Reading an antibody interface with a Rap1a immunity protein

The target was a Rap1a immunity protein domain-containing protein from Alphaproteobacteria, possibly just one domain of it: MEGRDRYTYVAGIVEGLAHARFVKDAKDTQGRACIYTWFYNDKATIQKIYEAFERYPGTLPGAIVGALAATKCGV

The starting binder was an antibody Fv: VH: EVQLQESGTELVKPGASVKISCKASGYTFTEYFMHWVKQRPEQGLEWIGYIDPGNGDTKYNEKFKVKATLTADQSSSTAYMQLNSLTSEDSAVYFCKRQDDILDDGDYWGQGTTLTVSS VL: DIELTQSPSSLSASLGGKVTITCKASQDISRLLGWYQHKPGKGPRLLIHYANHLLPGIPSRFRGSGSGRDYSFSISNLEGGDIATYYCLQYAPTVTFGGGTKLEIK

Below, H: and L: mark the binder's heavy and light chains, each numbered sequentially, and unprefixed residues belong to the target. The site spanned a helical stretch from Lys48 to Arg55, the loop holding Tyr56, and a second helix running through Ala67 and Thr71 into the tail at Val75. Initially, CDR-H3 laid H:Ile102 and H:Leu103 across the helices and paired H:Asp105 with Arg55, while the light chain touched Tyr56, the second helix and the tail. All structures were computed, and each effect came from comparing predicted interfaces rather than from measurement.

Checked in silico, H:L103I with L:L32I looked like a major downgrade. In CDR-H3, H:Leu103 had packed against Lys48, Glu51, Ala52 and Leu68, and isoleucine gave up Glu51 and Leu68. In CDR-L1, L:Ile32 lost Thr71. Isoleucine branches closer to the backbone than leucine, so shape may have mattered at either position.

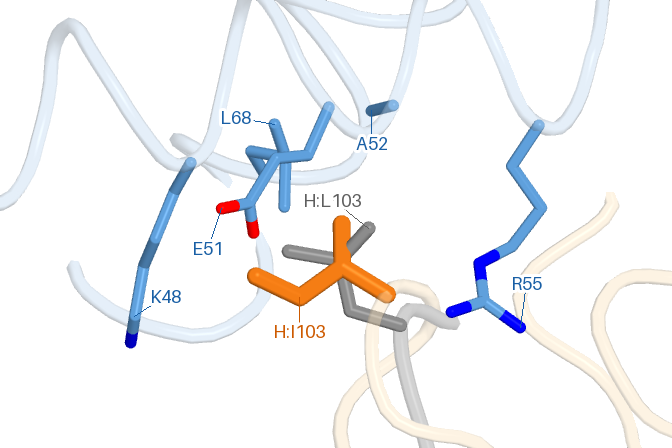
H:L103I near Lys48, Glu51, Ala52, Arg55 and Leu68, with the old side chain gray, the new one orange and target residues blue. The close-ups each come from a single predicted structure, whose polar contacts are dashed; the text counts only contacts that most of the models share.

For H:D52R with L:Y50F, the predicted binding outlook was positive, and the pair became the running best. H:Asp52 in CDR-H2 had made no stable contact, whereas the longer arginine hydrogen-bonded to the Lys72 backbone. In CDR-L2, L:Phe50 kept Tyr56 and traded Ala67 for Thr59. The binder shifted, bringing H:Phe33 onto Cys73 and Gly74 and letting H:Tyr50 hydrogen-bond to the Val75 backbone. This hold on the tail may have outweighed the hydrogen bonds lost elsewhere, though neither mutation was tested alone.

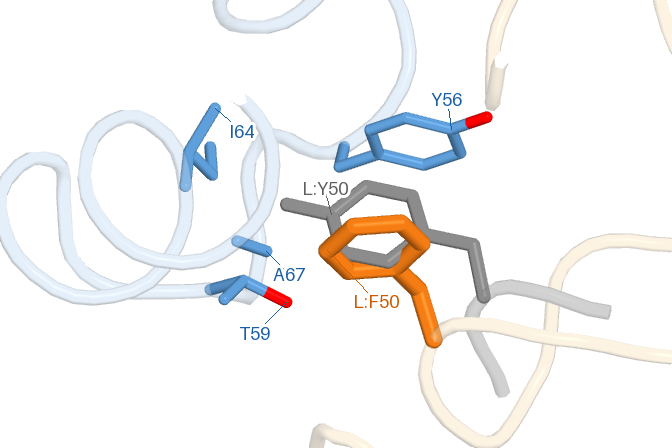
L:Y50F near Tyr56, Thr59 and Ala67, with the old binder laid onto the new pose.

Against the target, the H:Y50N variant was predicted to perform far worse than the running best. Asparagine at this CDR-H2 position was probably too short to replace tyrosine's hydrogen bond to Val75, and H:Phe33 also slipped off Lys72.

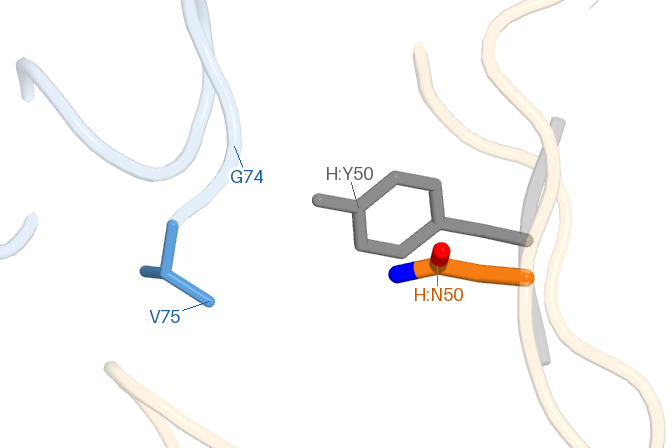
H:Y50N beside Gly74 and Val75.

For L:S30G with L:R31I, we would expect much weaker binding than the running best's. In CDR-L1, L:Ser30 had only grazed the target, but L:Arg31 had hydrogen-bonded to Thr59 and the Gly58 backbone. Glycine made no lasting contact, and isoleucine, whose side chain cannot donate hydrogen bonds, settled on Ala67. The binder moved, and H:Phe33 lost Lys72, Cys73 and Gly74.

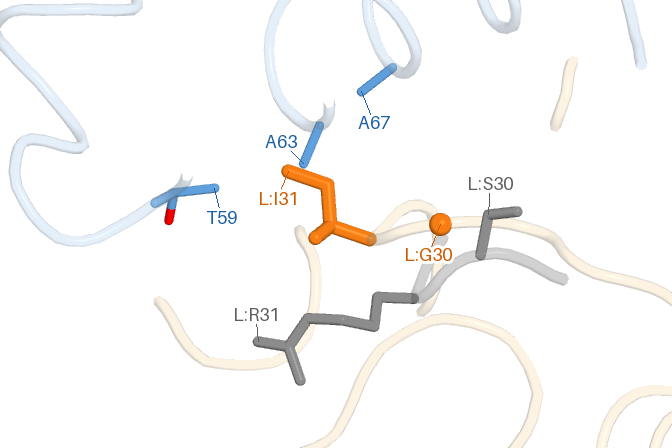
L:S30G and L:R31I near Thr59, Ala63 and Ala67, with the old binder laid onto the new pose.

With H:Y50E, the modelled binder engaged the target far less readily. Glutamate merely brushed Gly74 and Val75, and tyrosine's hydrogen bond was gone. As with asparagine, the likely problem was losing a hydroxyl held at the end of a rigid ring.

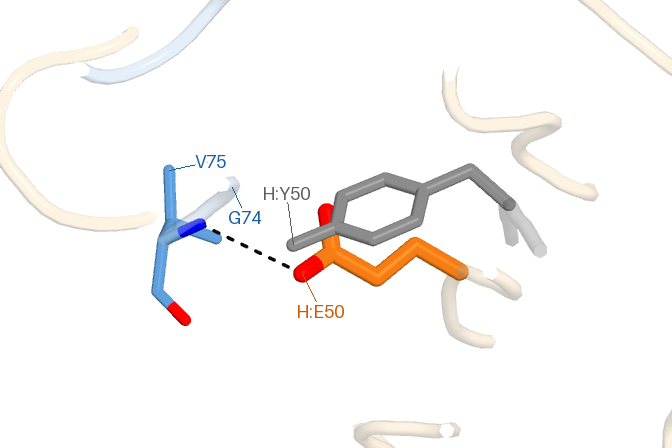
H:Y50E beside Gly74 and Val75.

In silico, H:R52Y with L:F50Y looked like a steep downgrade. H:Tyr52 did not replace arginine's bond to Lys72, and L:Tyr50 went back from Thr59 to Ala67. Some starting contacts returned as the pose shifted, while H:Phe33 let go of Lys72, Cys73 and Gly74, again suggesting that this hold mattered.

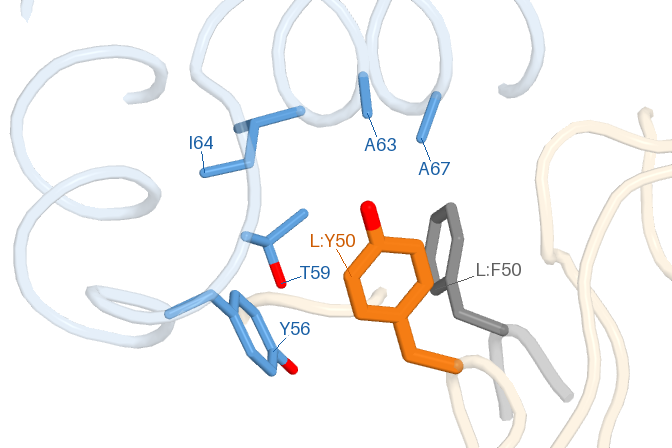
L:F50Y near Tyr56, Thr59 and Ala67, with the old binder laid onto the new pose.

The computed outlook for L:L32Q with L:F50R was strongly negative. L:Leu32 had lightly touched Ala63 and Ala67, and L:Phe50 had rested on Tyr56 and Thr59. Polar replacements may have suited this largely nonpolar patch poorly, but the variant could not be placed reliably enough to read its contacts.

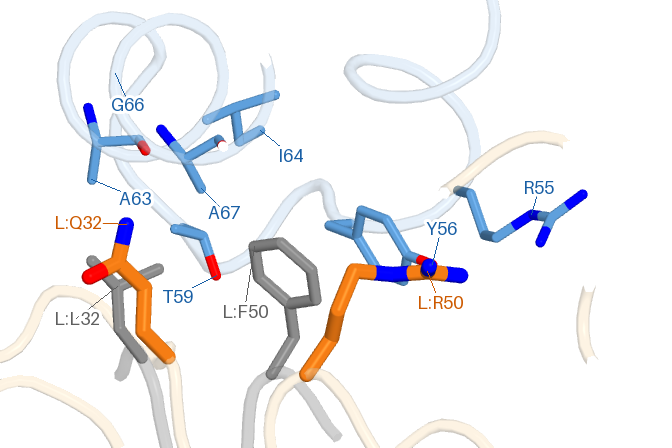
L:L32Q and L:F50R near Tyr56, Thr59, Ala63 and Ala67, with the variant laid onto the earlier pose.

The variant carrying H:F33L and L:H53E performed far below the running best in the prediction. In CDR-H1, the flat ring of H:Phe33 had covered Thr71 through Gly74, whereas leucine reached only Gly74. In CDR-L2, L:His53 had packed against Arg55 and Tyr56, and glutamate kept only Tyr56, despite its charge complementing Arg55.

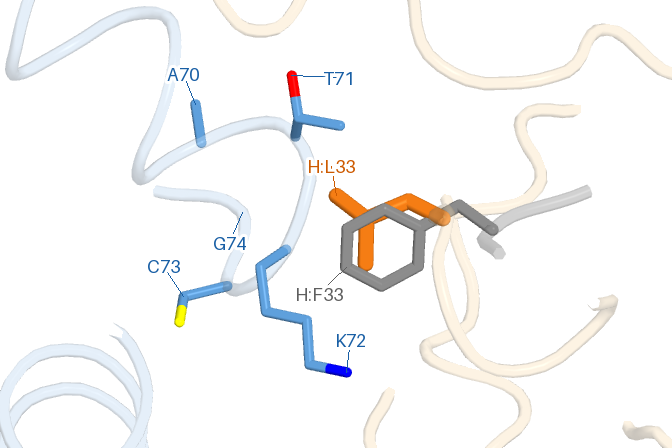
H:F33L beside the stretch from Ala70 to Gly74.

For L:R31Y, expected binding was much weaker than the running best's. Tyrosine lay against Thr59 and Ala63 but lost arginine's hydrogen bonds to Gly58 and Thr59, and heavy-chain contacts with the tail loosened. This loop seemed to need arginine's flexible reach and hydrogen-bond donors more than nonpolar bulk.

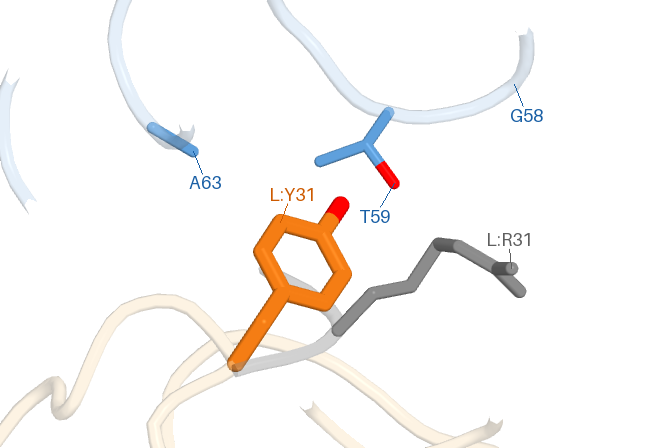
L:R31Y near Gly58, Thr59 and Ala63.

Given H:Y50W and H:D105Y, the binder was predicted to bind far less readily. Tryptophan lost the bond to Val75, so a large ring alone did not preserve that contact. H:Tyr105 still packed against and hydrogen-bonded to Arg55, but without aspartate's salt bridge. The pose also shifted, pulling H:Phe33 away from the tail.

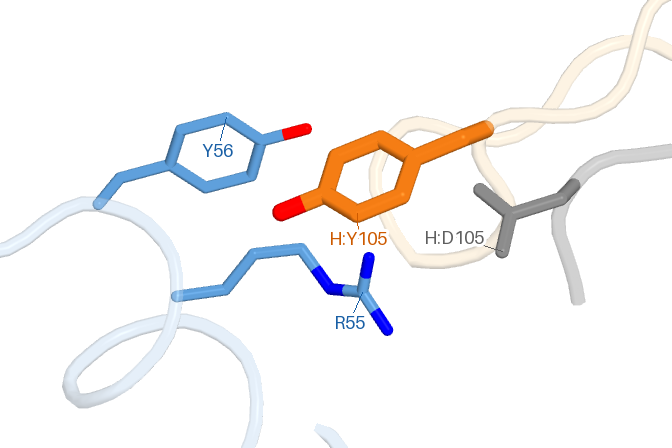
H:D105Y beside Arg55 and Tyr56.

Checked computationally, H:D105L with L:F50N looked like a large step down. Leucine removed the charge that had paired with Arg55, and asparagine removed the ring lying on Tyr56 and Thr59. Either loss could have been responsible, and no trustworthy pose emerged.

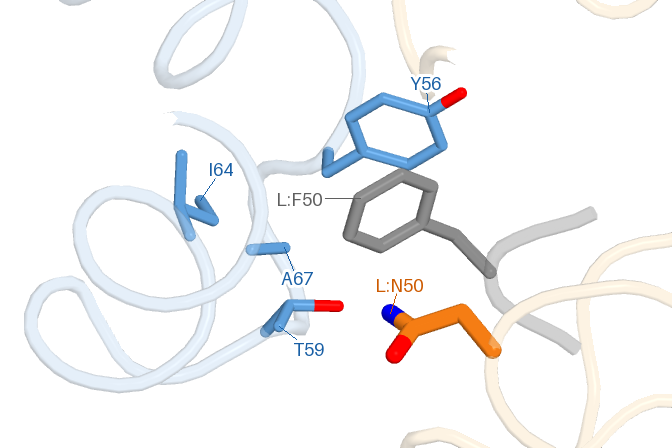
L:F50N near Tyr56, Thr59, Ile64 and Ala67.

For H:F33Y with H:L103I, the modelled outlook was sharply negative. H:Tyr33 added hydrogen bonds to the Cys73 and Gly74 backbone but lost Lys72, while H:Ile103 stopped packing against Lys48 and Arg55. Both variants containing H:L103I fared badly, which cast suspicion on it without isolating it.

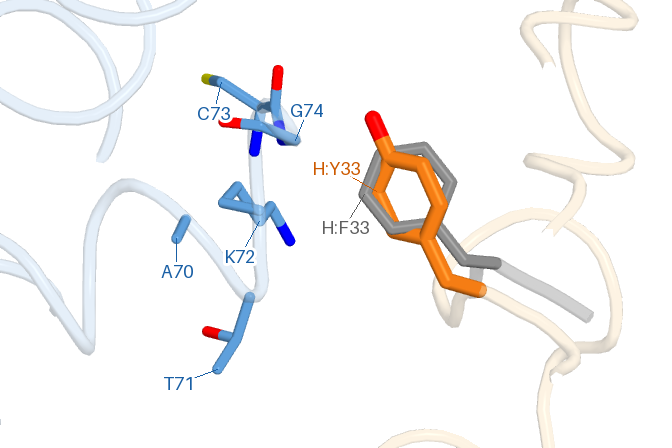
H:F33Y beside the stretch from Ala70 to Gly74.

The variant with H:D100S and H:D104E was predicted to outperform the running best and replaced it. In CDR-H3, serine skimmed Thr71 just as aspartate had, and neither residue at H:104 made steady contact. The contacts did not explain the gain.

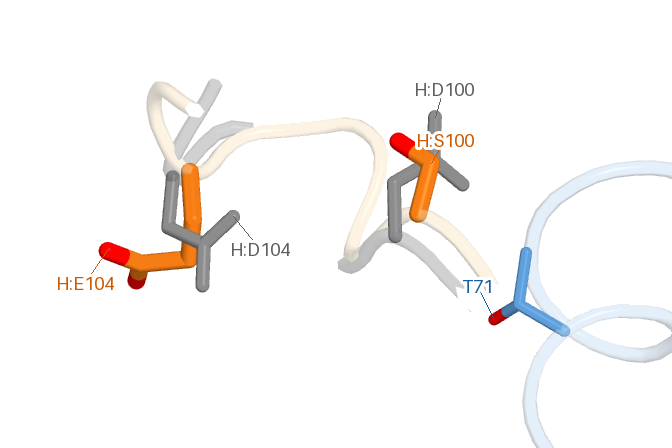
H:D100S and H:D104E, shown with Thr71.

For L:P93G, we would expect stronger binding than the running best's, and it too was carried forward. Proline in CDR-L3 had packed against Val75, which glycine hardly touched. Less contact did not account for the gain, though a more flexible loop may have accommodated the tail better.

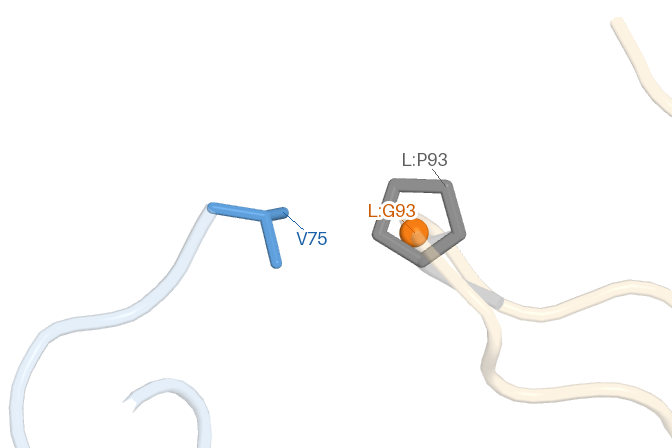
L:P93G beside Val75.

With H:L103P and L:L32Y, the binder was computed to bind much less readily, and its pose was uncertain. Proline has neither leucine's reach toward Lys48, Glu51 and Ala52 nor a backbone NH, and might have disturbed the main-chain hydrogen bond to Arg55. Tyrosine may have crowded the spot where L:Leu32 met Ala63 and Ala67.

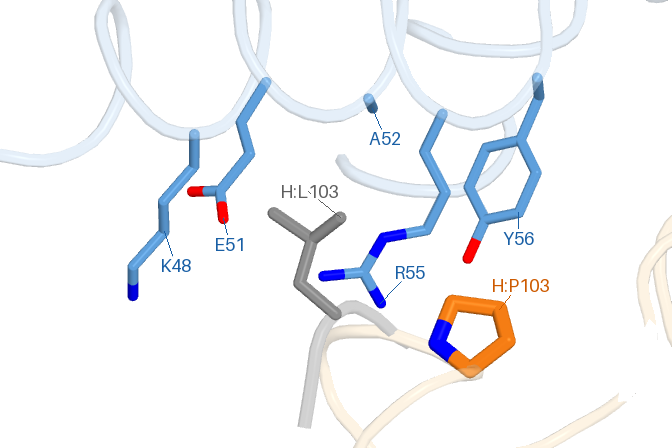
H:L103P near Lys48, Glu51, Ala52 and Arg55, with the variant laid onto the earlier pose.

In silico, L:S30T looked like a wash, and serine stayed. Both small hydroxyl side chains only brushed Thr59 and Ala63. A salt bridge appeared between H:Asp101 and Lys72 without any clear benefit.

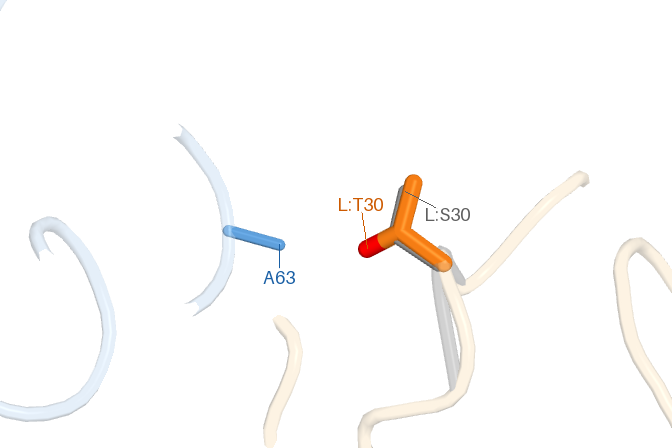
L:S30T beside Ala63.

The predicted outlook for H:D101F with L:G93V was strongly negative. H:Asp101 had sat lightly against Lys48 and Lys72, and L:Gly93 against Val75, but neither replacement made steady contact. Nearby, H:Ile102 lost Tyr56 and Leu68, and H:Leu103 lost Lys48, suggesting that CDR-H3 had been unsettled.

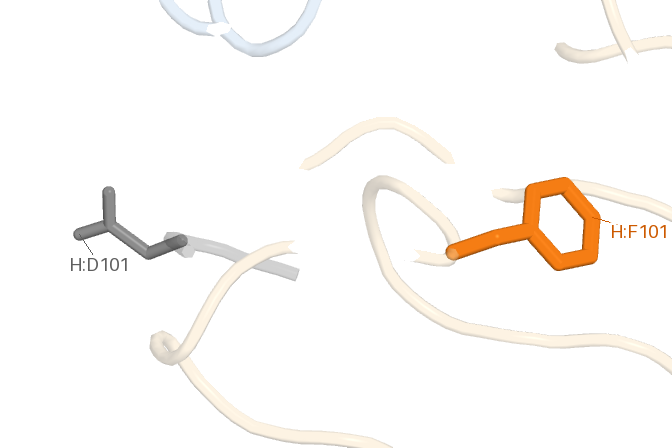
H:D101F, with the old binder laid onto the new pose and no target residue close enough to draw.

The best design overall combined H:D52R, H:D100S, H:D104E, L:Y50F and L:P93G. It was predicted to bind far better than the start, with a confidently modelled interface: VH: EVQLQESGTELVKPGASVKISCKASGYTFTEYFMHWVKQRPEQGLEWIGYIRPGNGDTKYNEKFKVKATLTADQSSSTAYMQLNSLTSEDSAVYFCKRQSDILEDGDYWGQGTTLTVSS VL: DIELTQSPSSLSASLGGKVTITCKASQDISRLLGWYQHKPGKGPRLLIHFANHLLPGIPSRFRGSGSGRDYSFSISNLEGGDIATYYCLQYAGTVTFGGGTKLEIK

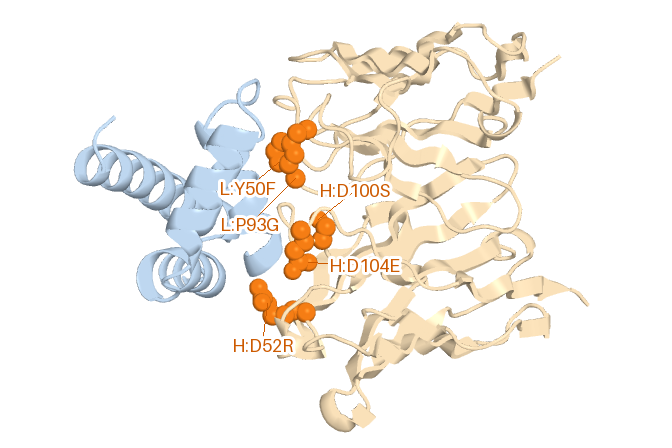
The whole final complex, with the target pale blue, the binder pale orange and the changed side chains as orange spheres.

For this target, the predictions favor a binder that holds both the helical face and the tail. Along Thr71 to Val75, that means a flat ring at H:Phe33, with H:Tyr50 and H:Arg52 reaching the exposed backbone. Across the helices, it means nonpolar packing from H:Ile102, H:Leu103 and L:Leu32, plus a negative charge at H:Asp105 for Arg55. Around Tyr56, it means the rings of L:Phe50, L:His53 and framework L:His49, with L:Arg31 donating hydrogen bonds to Gly58 and Thr59. Glycine is favored at L:93, and either serine or threonine suits L:30.

The clearest things to avoid are asparagine or glutamate at H:50 and tyrosine at L:31, each tested alone. Paired mutations also argue, less directly, against isoleucine or proline at H:103, an uncharged residue at H:105, and polar replacements for L:Phe50.